# Fitting a nanobody to a DUF2190 family protein

The surface this nanobody covers is made of short strands rich in hydrophobic side chains, bordered by loops that carry polar and acidic residues. It belongs to a DUF2190 family protein from Mailhella, and the sequence here may be just one domain. All structures and binding effects below are inferred by computation, and none has been measured.

Target: MQNKIQGTHLVIYAPSSTPVKGGDLVKLGDSFYGVAVNDLAVNETGIVDTDGVFELPKATGAVTQGAPLYVGSDGKVTATATDKAYCGRAFAAAGGSDATVKVMLNFGVDPSAYNAG

Starting nanobody: QVQLVESGGGSVQAGGSLRLSCAASGSGFSILLMGWYRQAPGKQRELVAAIDDYGTTYYADFVKGRFTISRDNAKNTVYLQMNSLKPEDTAVYYCKADAQSLYDYHKYYKYWGQGTQVTVSS

Co-folded model of the target and the binder:
Amino acid sequence: MQNKIQGTHLVIYAPSSTPVKGGDLVKLGDSFYGVAVNDLAVNETGIVDTDGVFELPKATGAVTQGAPLYVGSDGKVTATATDKAYCGRAFAAAGGSDATVKVMLNFGVDPSAYNAG
Amino acid sequence: QVQLVESGGGSVQAGGSLRLSCAASGSGFSILLMGWYRQAPGKQRELVAAIDDYGTTYYADFVKGRFTISRDNAKNTVYLQMNSLKPEDTAVYYCKADAQSLYDYHKYYKYWGQGTQVTVSS
Repeated sequence: MQNKIQGTHLVIYAPSSTPVKGGDLVKLGDSFYGVAVNDLAVNETGIVDTDGVFELPKATGAVTQGAPLYVGSDGKVTATATDKAYCGRAFAAAGGSDATVKVMLNFGVDPSAYNAG
Repeated sequence: QVQLVESGGGSVQAGGSLRLSCAASGSGFSILLMGWYRQAPGKQRELVAAIDDYGTTYYADFVKGRFTISRDNAKNTVYLQMNSLKPEDTAVYYCKADAQSLYDYHKYYKYWGQGTQVTVSS
């Protein structure tokens, strides 16, 4: 492929005050997230992956397959959009008390930003 | 698996130069990011410089243009040209590589070299 530059990984510099653990959801921009592929110490550069299905911590509440998903202030994924950033779509349903949800990261569009009018 | 072999460390007087090299060997991986870290006694390991597989460079603030990282993708080798060395640059310098498996693109690995000593005398 002559015009493909790379896969969908990005390089990040770990936050100055908090180490990053492998598997952590990392905010990269407005409604744009990555998942750290390995642990990162403070002041370490490393890789986040921005594409794929990731098992991430879920807030209480059932999630149906394909549901739009958002990140709360506690860093947990929820189907509740109010005052939260979009992070993708549910790959599979998750029960109300399940600790995690499988997220198609950065996939699709945020329906809460769309006015079908 | 990836093995990292560092070279080029040593002793130099302040104001001098050294060039560190780190060659990555192995198969079955794409090496996405290579870099240099240093650790002085009693201090935390810190980034010096990193370079990704497209040539984008990342430098710690203390480098202030004195060091230049470069990469030869054909040889999977990273270089750190260290100019205007100061006694505070004395540390063990570690090469790091971040790799992705060619057999399972969901698998990522970090590899660290054994370290090479850089000593800068006043």

Numbering runs sequentially along each chain, with no antibody numbering scheme. Mutations are always in the binder, and each variant is compared with the parent, the best design up to that point.

## CDR3 and the target's loops

In the starting design, the binder's Tyr108 rests on target Val37. Its Lys110 touches target Asn38, hydrogen-bonds to the Asp39 backbone and forms a salt bridge with Glu44. Before Y108N+K110N goes on the order sheet, does it hurt binding?

Prediction: Yes, binding suffers. The complex can no longer be modelled with confidence. Asparagine offers neither tyrosine's broad ring nor lysine's reach and charge, so either change could be responsible.

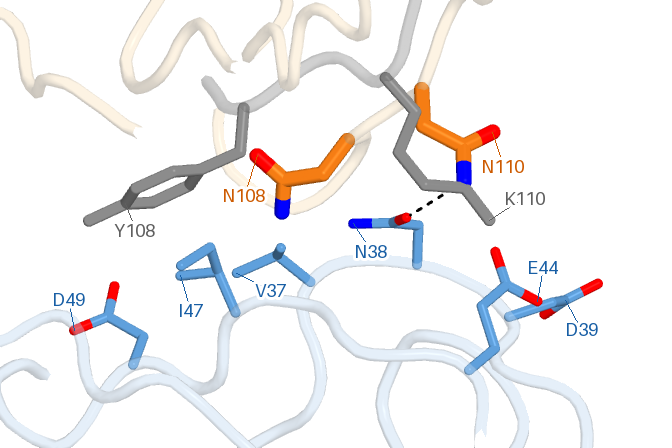
Y108N+K110N near target Val37, Asn38, Asp39 and Glu44, with old side chains in gray, new ones in orange and target residues in blue. Here and below, any dashes link polar atoms that lie close in one sampled model; only those that persist from model to model count as bonds in the text.

The binder's Leu33, in CDR1, lies against target Val11, Thr45 and Gly46, while Lys110 pairs with target Glu44. Can you tell whether L33F+K110H improves or worsens binding?

Prediction: It worsens it, and no reliable pose emerges. Phenylalanine may crowd the strands, and histidine, shorter than lysine and mostly uncharged, is a poor partner for glutamate. The two effects cannot be separated here.

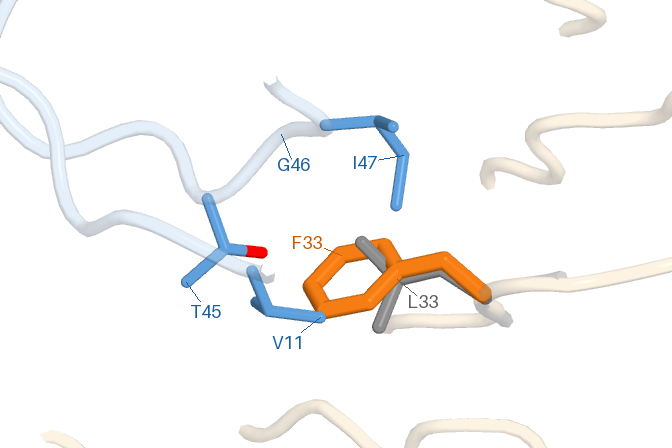
L33F, with the variant laid onto the parent's pose, beside target Val11, Thr45, Gly46 and Ile47.

The binder's Lys96 forms a second salt bridge with target Glu44 and hydrogen-bonds to the Thr45 backbone. Its Tyr109 only grazes target Asn38. Should you worry that K96A+Y109H might wreck binding?

Prediction: Yes, binding is expected to worsen, and the binder's placement becomes uncertain. Alanine can make neither of lysine's polar contacts, which is a plausible cause, though His109 may contribute.

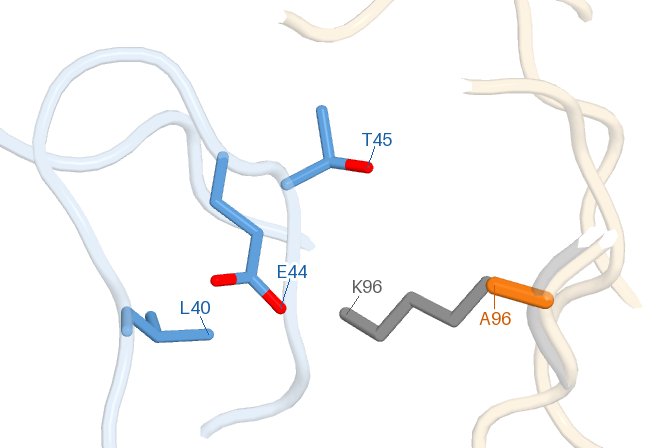
K96A, with the variant laid onto the parent's pose, near target Leu40, Glu44 and Thr45.

## Across the three binding loops

The binder's Thr56, in CDR2, has no steady contact with the target. If you introduce T56Q, what happens to binding?

Prediction: Binding stays about where it is. The longer glutamine finds no lasting partner either, which probably explains the indifference. The parent is kept.

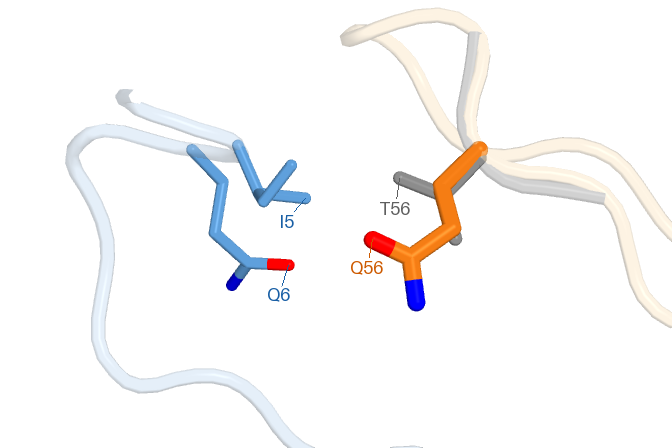
T56Q, with the parent laid onto the variant's pose, shown with target Ile5 and Gln6.

The binder's Leu32, in CDR1, sits against target His9 and Ile47. Before you order L32F, does it harm binding?

Prediction: Yes, binding suffers, and the model settles on no trustworthy arrangement. Both side chains are hydrophobic, so the likely trouble is the size or flat shape of the ring.

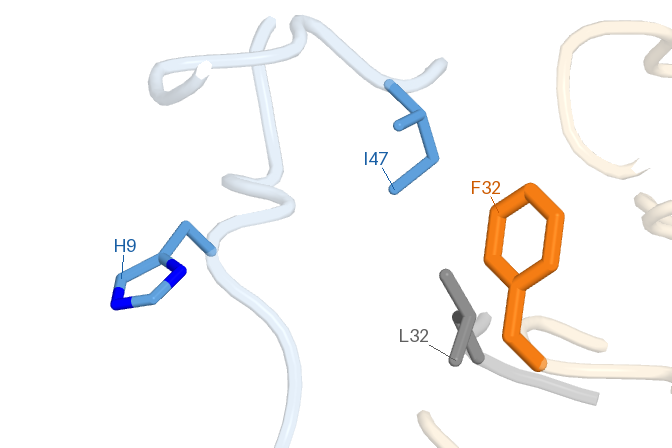
L32F beside target His9 and Ile47.

Return to the binder's Lys96, with its bonds to target Glu44 and the Thr45 backbone. Does K96Q improve or worsen binding?

Prediction: Neither; it looks neutral. Gln96 loses both bonds and just brushes target Thr45, and the binder's Lys110 loses its hydrogen bond to target Asp39. Meanwhile, the binder's Ala50 and Tyr58 settle against target Thr45, and its Asp52 against target Ile12. That packing may offset the losses, so this salt bridge appears dispensable. The parent keeps its lysine.

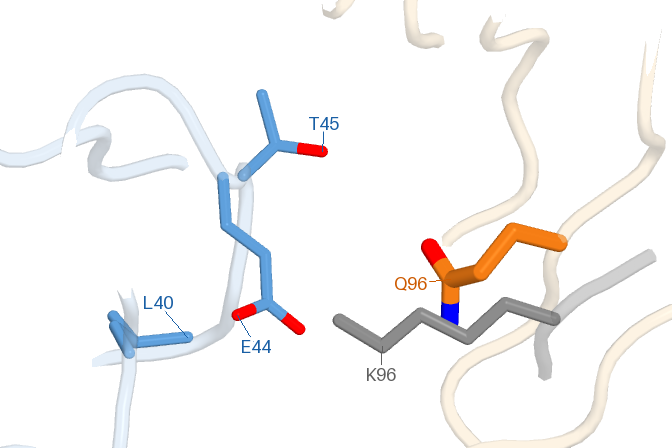
K96Q near target Leu40, Glu44 and Thr45.

In the parent's CDR2, Ala50 lightly touches target Thr45, and Asp52 lightly touches target Val11. Is there reason to fear that A50Q+D52L will spoil binding?

Prediction: Yes, binding should weaken, and there is no dependable pose to inspect. Glutamine may need more room than alanine's site offers, but the pair does not show which mutation is at fault.

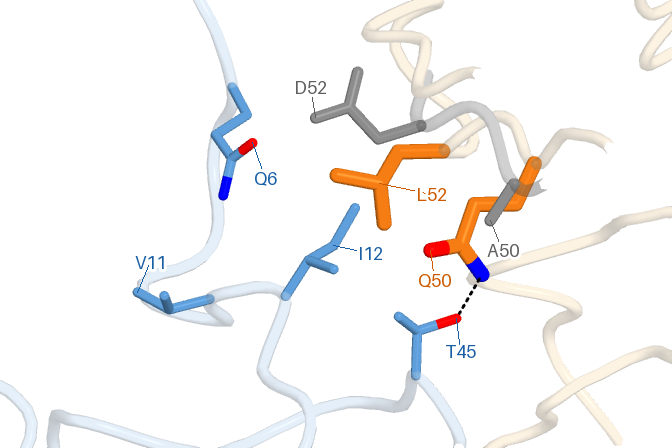
A50Q+D52L among target Gln6, Val11, Ile12 and Thr45.

The binder's Lys96 still reaches target Glu44 and Thr45. Suppose you introduce K96N: what happens to binding?

Prediction: Binding decreases, and the docking becomes unreliable. Asparagine carries the same amide as the tolerated glutamine on a chain one carbon shorter. Length may therefore matter more than charge here, which also fits the alanine-containing variant.

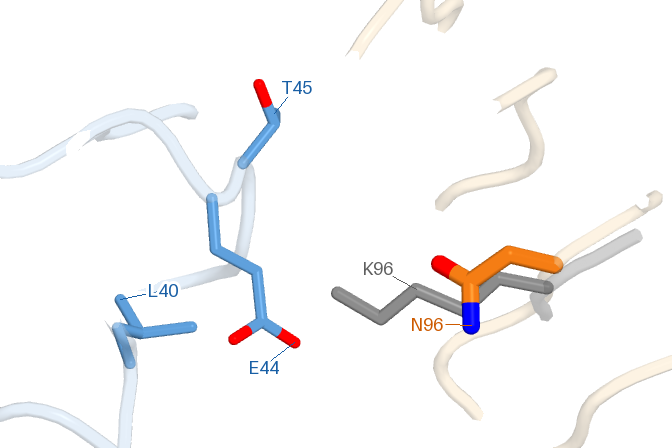
K96N near target Leu40, Glu44 and Thr45.

The binder's Lys110 spans target Asn38, Asp39 and Glu44. Before K110S goes on order, does it hurt binding?

Prediction: Yes, binding suffers, with no convincing model of the complex. This variant isolates position 110. Serine, like asparagine and histidine, lacks lysine's length and steady positive charge, and the acidic loop probably needs one or both.

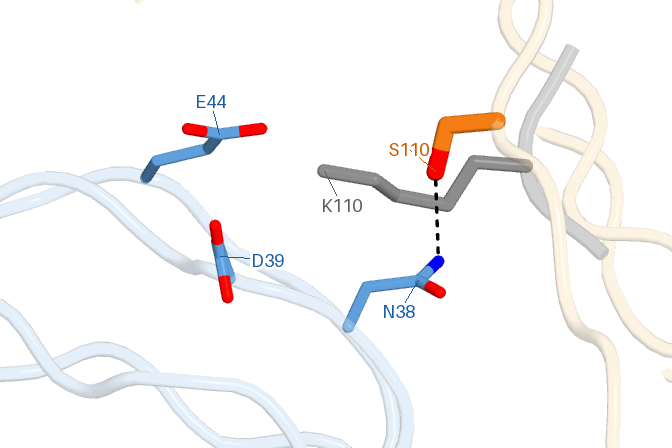
K110S facing target Asn38, Asp39 and Glu44.

## CDR1 and CDR2 along the strands

Consider again the binder's Leu32, which contacts target His9 and Ile47. Can you tell whether L32I improves or worsens binding?

Prediction: It improves it. Ile32 keeps target Ile47 and trades His9 for Leu10, so both its partners are now aliphatic. Isoleucine is the same size as leucine but branches nearer the backbone. Given the phenylalanine result, this site seems to reward shape more than bulk. The variant becomes the parent.

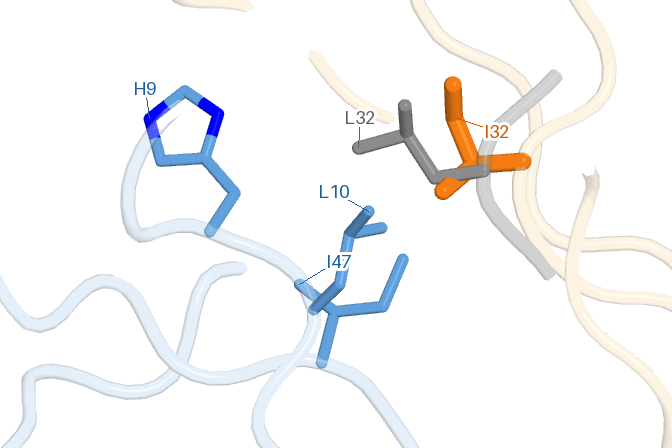
L32I beside target His9, Leu10 and Ile47.

In this parent, the binder's Asp52 makes no consistent contact with the target. Should you be worried that D52I might wreck binding?

Prediction: No, it should enhance it. Ile52 lies against target Val11 and Ile12. The binder's Tyr54 gains a hydrogen bond to the target's Leu10 backbone, and its Tyr58 meets target Ala14 and Thr45, although its Tyr108 slips off target Ile47. Replacing a charge with a hydrocarbon probably lets CDR2 settle onto this greasy strand. D52I is carried forward with L32I.

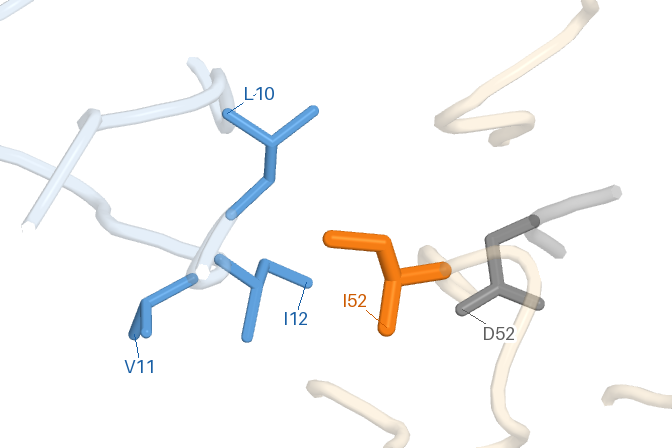
D52I beside target Leu10, Val11 and Ile12.

The binder's Ser30, in CDR1, has no regular partner on the target. You plan to introduce S30R; what happens to binding?

Prediction: Binding stays put. Arg30 only skims target Thr8 and forms no salt bridge, so its length and charge apparently find little use at this rim. The parent is unchanged.

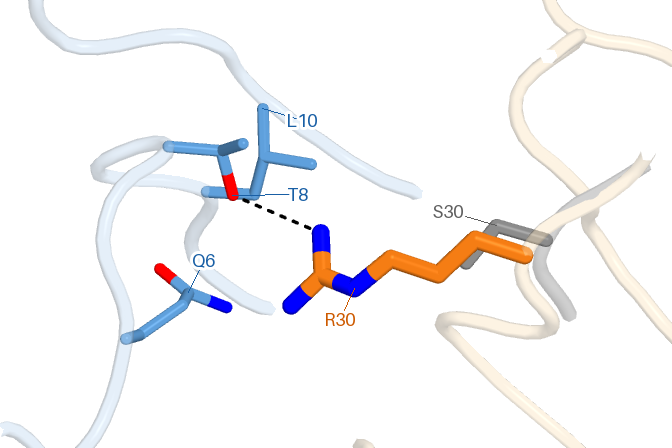
S30R near target Gln6, Thr8 and Leu10.

The binder's Ala50 now rests against target Thr45. Before you send off A50I, does it hurt binding?

Prediction: Yes, binding suffers severely, and no credible pose remains. A methyl group already reaches the target here, so a larger side chain probably holds the surfaces apart. The earlier variant containing glutamine at this position fits that reading.

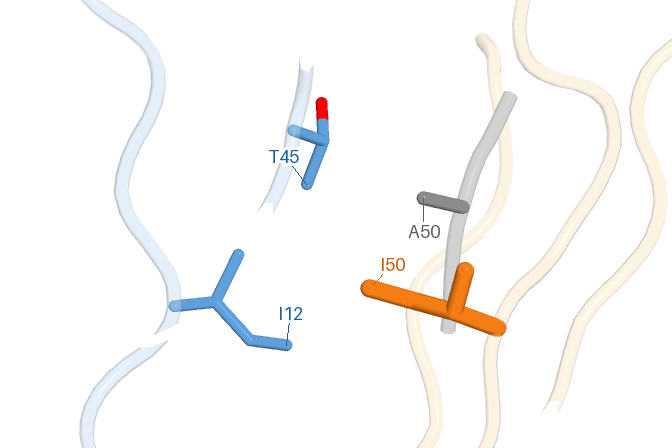
A50I near target Ile12 and Thr45.

The binder's Leu33 now contacts target Ile12, Thr45, Gly46 and Ile47, while its Thr56 grazes target Ile12. Does L33I+T56Q improve or worsen binding?

Prediction: It improves it. Ile33 lets go of target Thr45 and keeps the other partners, Gln56 leans on target Ile12, and the binder's Tyr108 regains target Ile47. A snugger fit over the strands is plausible. T56Q was neutral alone, but on a different parent where it made no steady contact, so neither mutation can take sole credit. Both enter the parent.

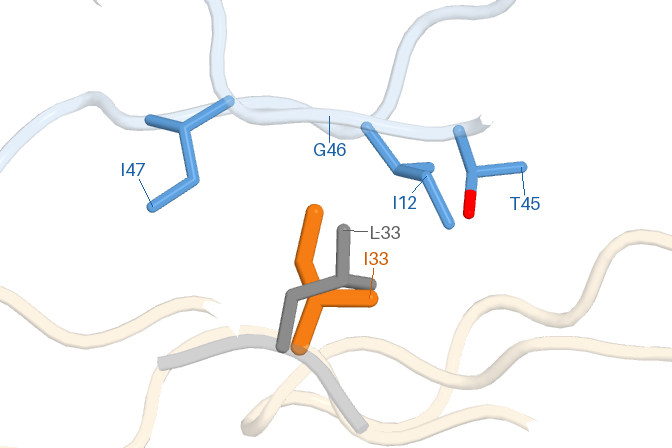
L33I against target Ile12, Thr45, Gly46 and Ile47.

## Around the target's Ile47 and the neighboring strand

The binder's Ala99, in CDR3, makes only a glancing contact with target Ile47. Should you fear that A99V will damage binding?

Prediction: No, it seems to leave binding alone. Val99 stays just as marginal, and the binder's Tyr108 loses a backbone hydrogen bond to target Asn38. The extra carbons apparently cover little of the target, and the parent keeps alanine.

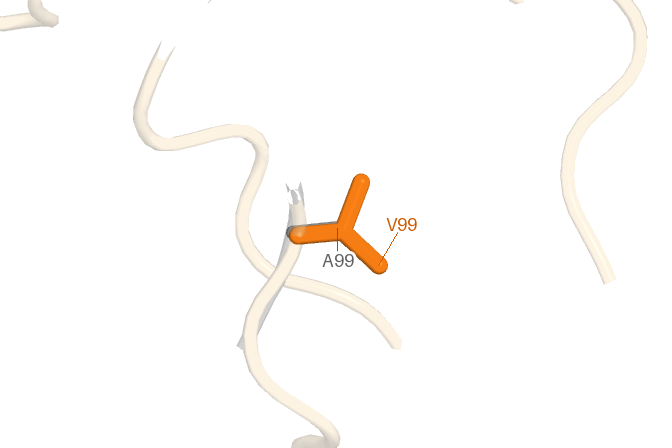
A99V, with no target residue close enough to be drawn.

The binder's Ile33 covers target Ile12, Gly46 and Ile47, and its Ile52 covers target Val11 and Ile12. If you introduce I33L+I52L, what happens to binding?

Prediction: Binding decreases. Both leucines keep those partners, and Leu33 adds target Thr45. The binder's Gln56 gains a hydrogen bond to the target's Ile12 backbone, and its Tyr58 also reaches Ile12. However, the binder's Ile32 loses target Leu10, and its Asp98 loses target Ile47. The contacts alone do not explain the decline. Isoleucine's more constrained shape may fit better at one or both positions, and the parent retains both.

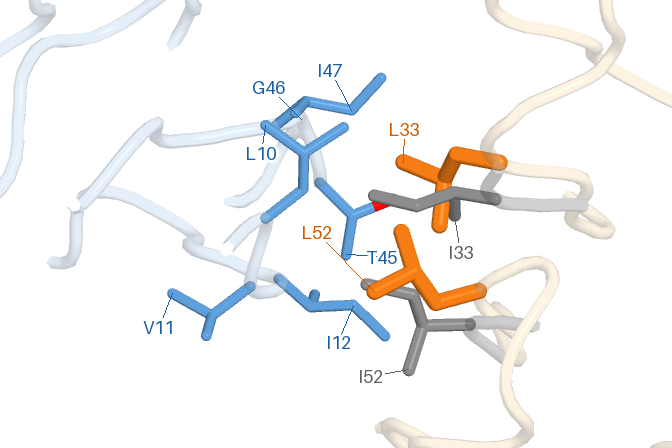
I33L+I52L against target Leu10, Val11, Ile12, Thr45, Gly46 and Ile47.

The binder's Tyr108 lies across target Val37 and Ile47, and its backbone hydrogen-bonds to target Asn38. Before Y108L goes on the order sheet, does it hurt binding?

Prediction: Yes, binding drops sharply, and the binder cannot be placed with confidence. Leucine is hydrophobic but may be too short to bridge these residues as the ring does. The earlier variant containing asparagine here is consistent with a need for that broad surface.

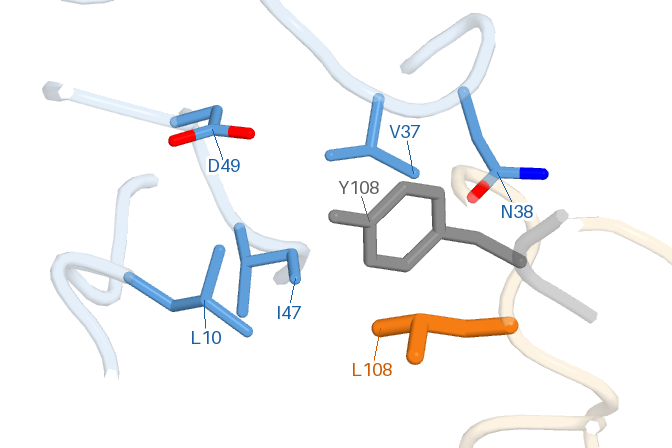
Y108L near target Leu10, Val37, Asn38, Ile47 and Asp49.

## What this target wants

The best design overall is L32I+L33I+D52I+T56Q. It is predicted to bind far better than the starting nanobody, and its interface is modelled with confidence.

Final nanobody: QVQLVESGGGSVQAGGSLRLSCAASGSGFSIIIMGWYRQAPGKQRELVAAIIDYGQTYYADFVKGRFTISRDNAKNTVYLQMNSLKPEDTAVYYCKADAQSLYDYHKYYKYWGQGTQVTVSS

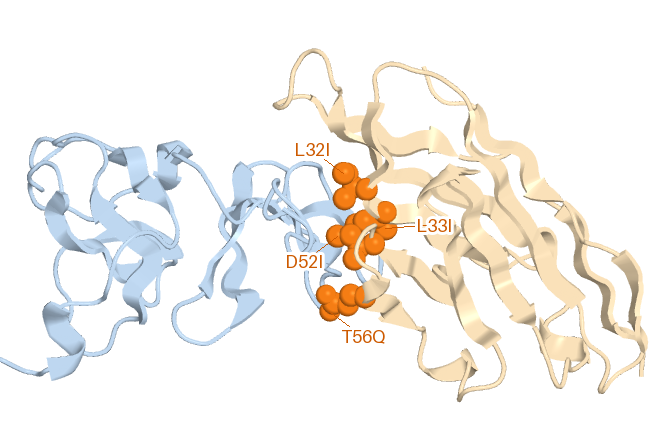
The final complex, with the target in pale blue, the binder in pale orange and the side chains that differ from the start as orange spheres.

Over the strands, the predictions favor compact, branched hydrophobic side chains. The binder's Ile32 meets target Leu10 and Ile47, its Ile33 meets Ile12, Gly46 and Ile47, and its Ile52 meets Val11 and Ile12. The gains at 32 and 52 come from single mutations, while Ile33 and Gln56 are supported as a pair.

At the target's loops, the predictions favor keeping the binder's aromatic Tyr108 over Val37 and Ile47, and its long, positive Lys110 by Asp39 and Glu44. Binder position 96 appears to need length, with lysine or glutamine serving, and position 50 should stay small opposite target Thr45.

Other contacts complete the modelled interface, though no variant tests them. The binder's framework Tyr37 hydrogen-bonds to target Thr45, which its Leu47 and Tyr58 also touch. Its Asp53 and Tyr54 engage target Gln6, and its Asp98 rests on target Ile47.

Enlarging binder positions 30 and 99 brings no predicted gain. The predictions argue against phenylalanine at 32, bulk at 50, leucine at both 33 and 52, short side chains at 96 or 110, and giving up the ring at 108.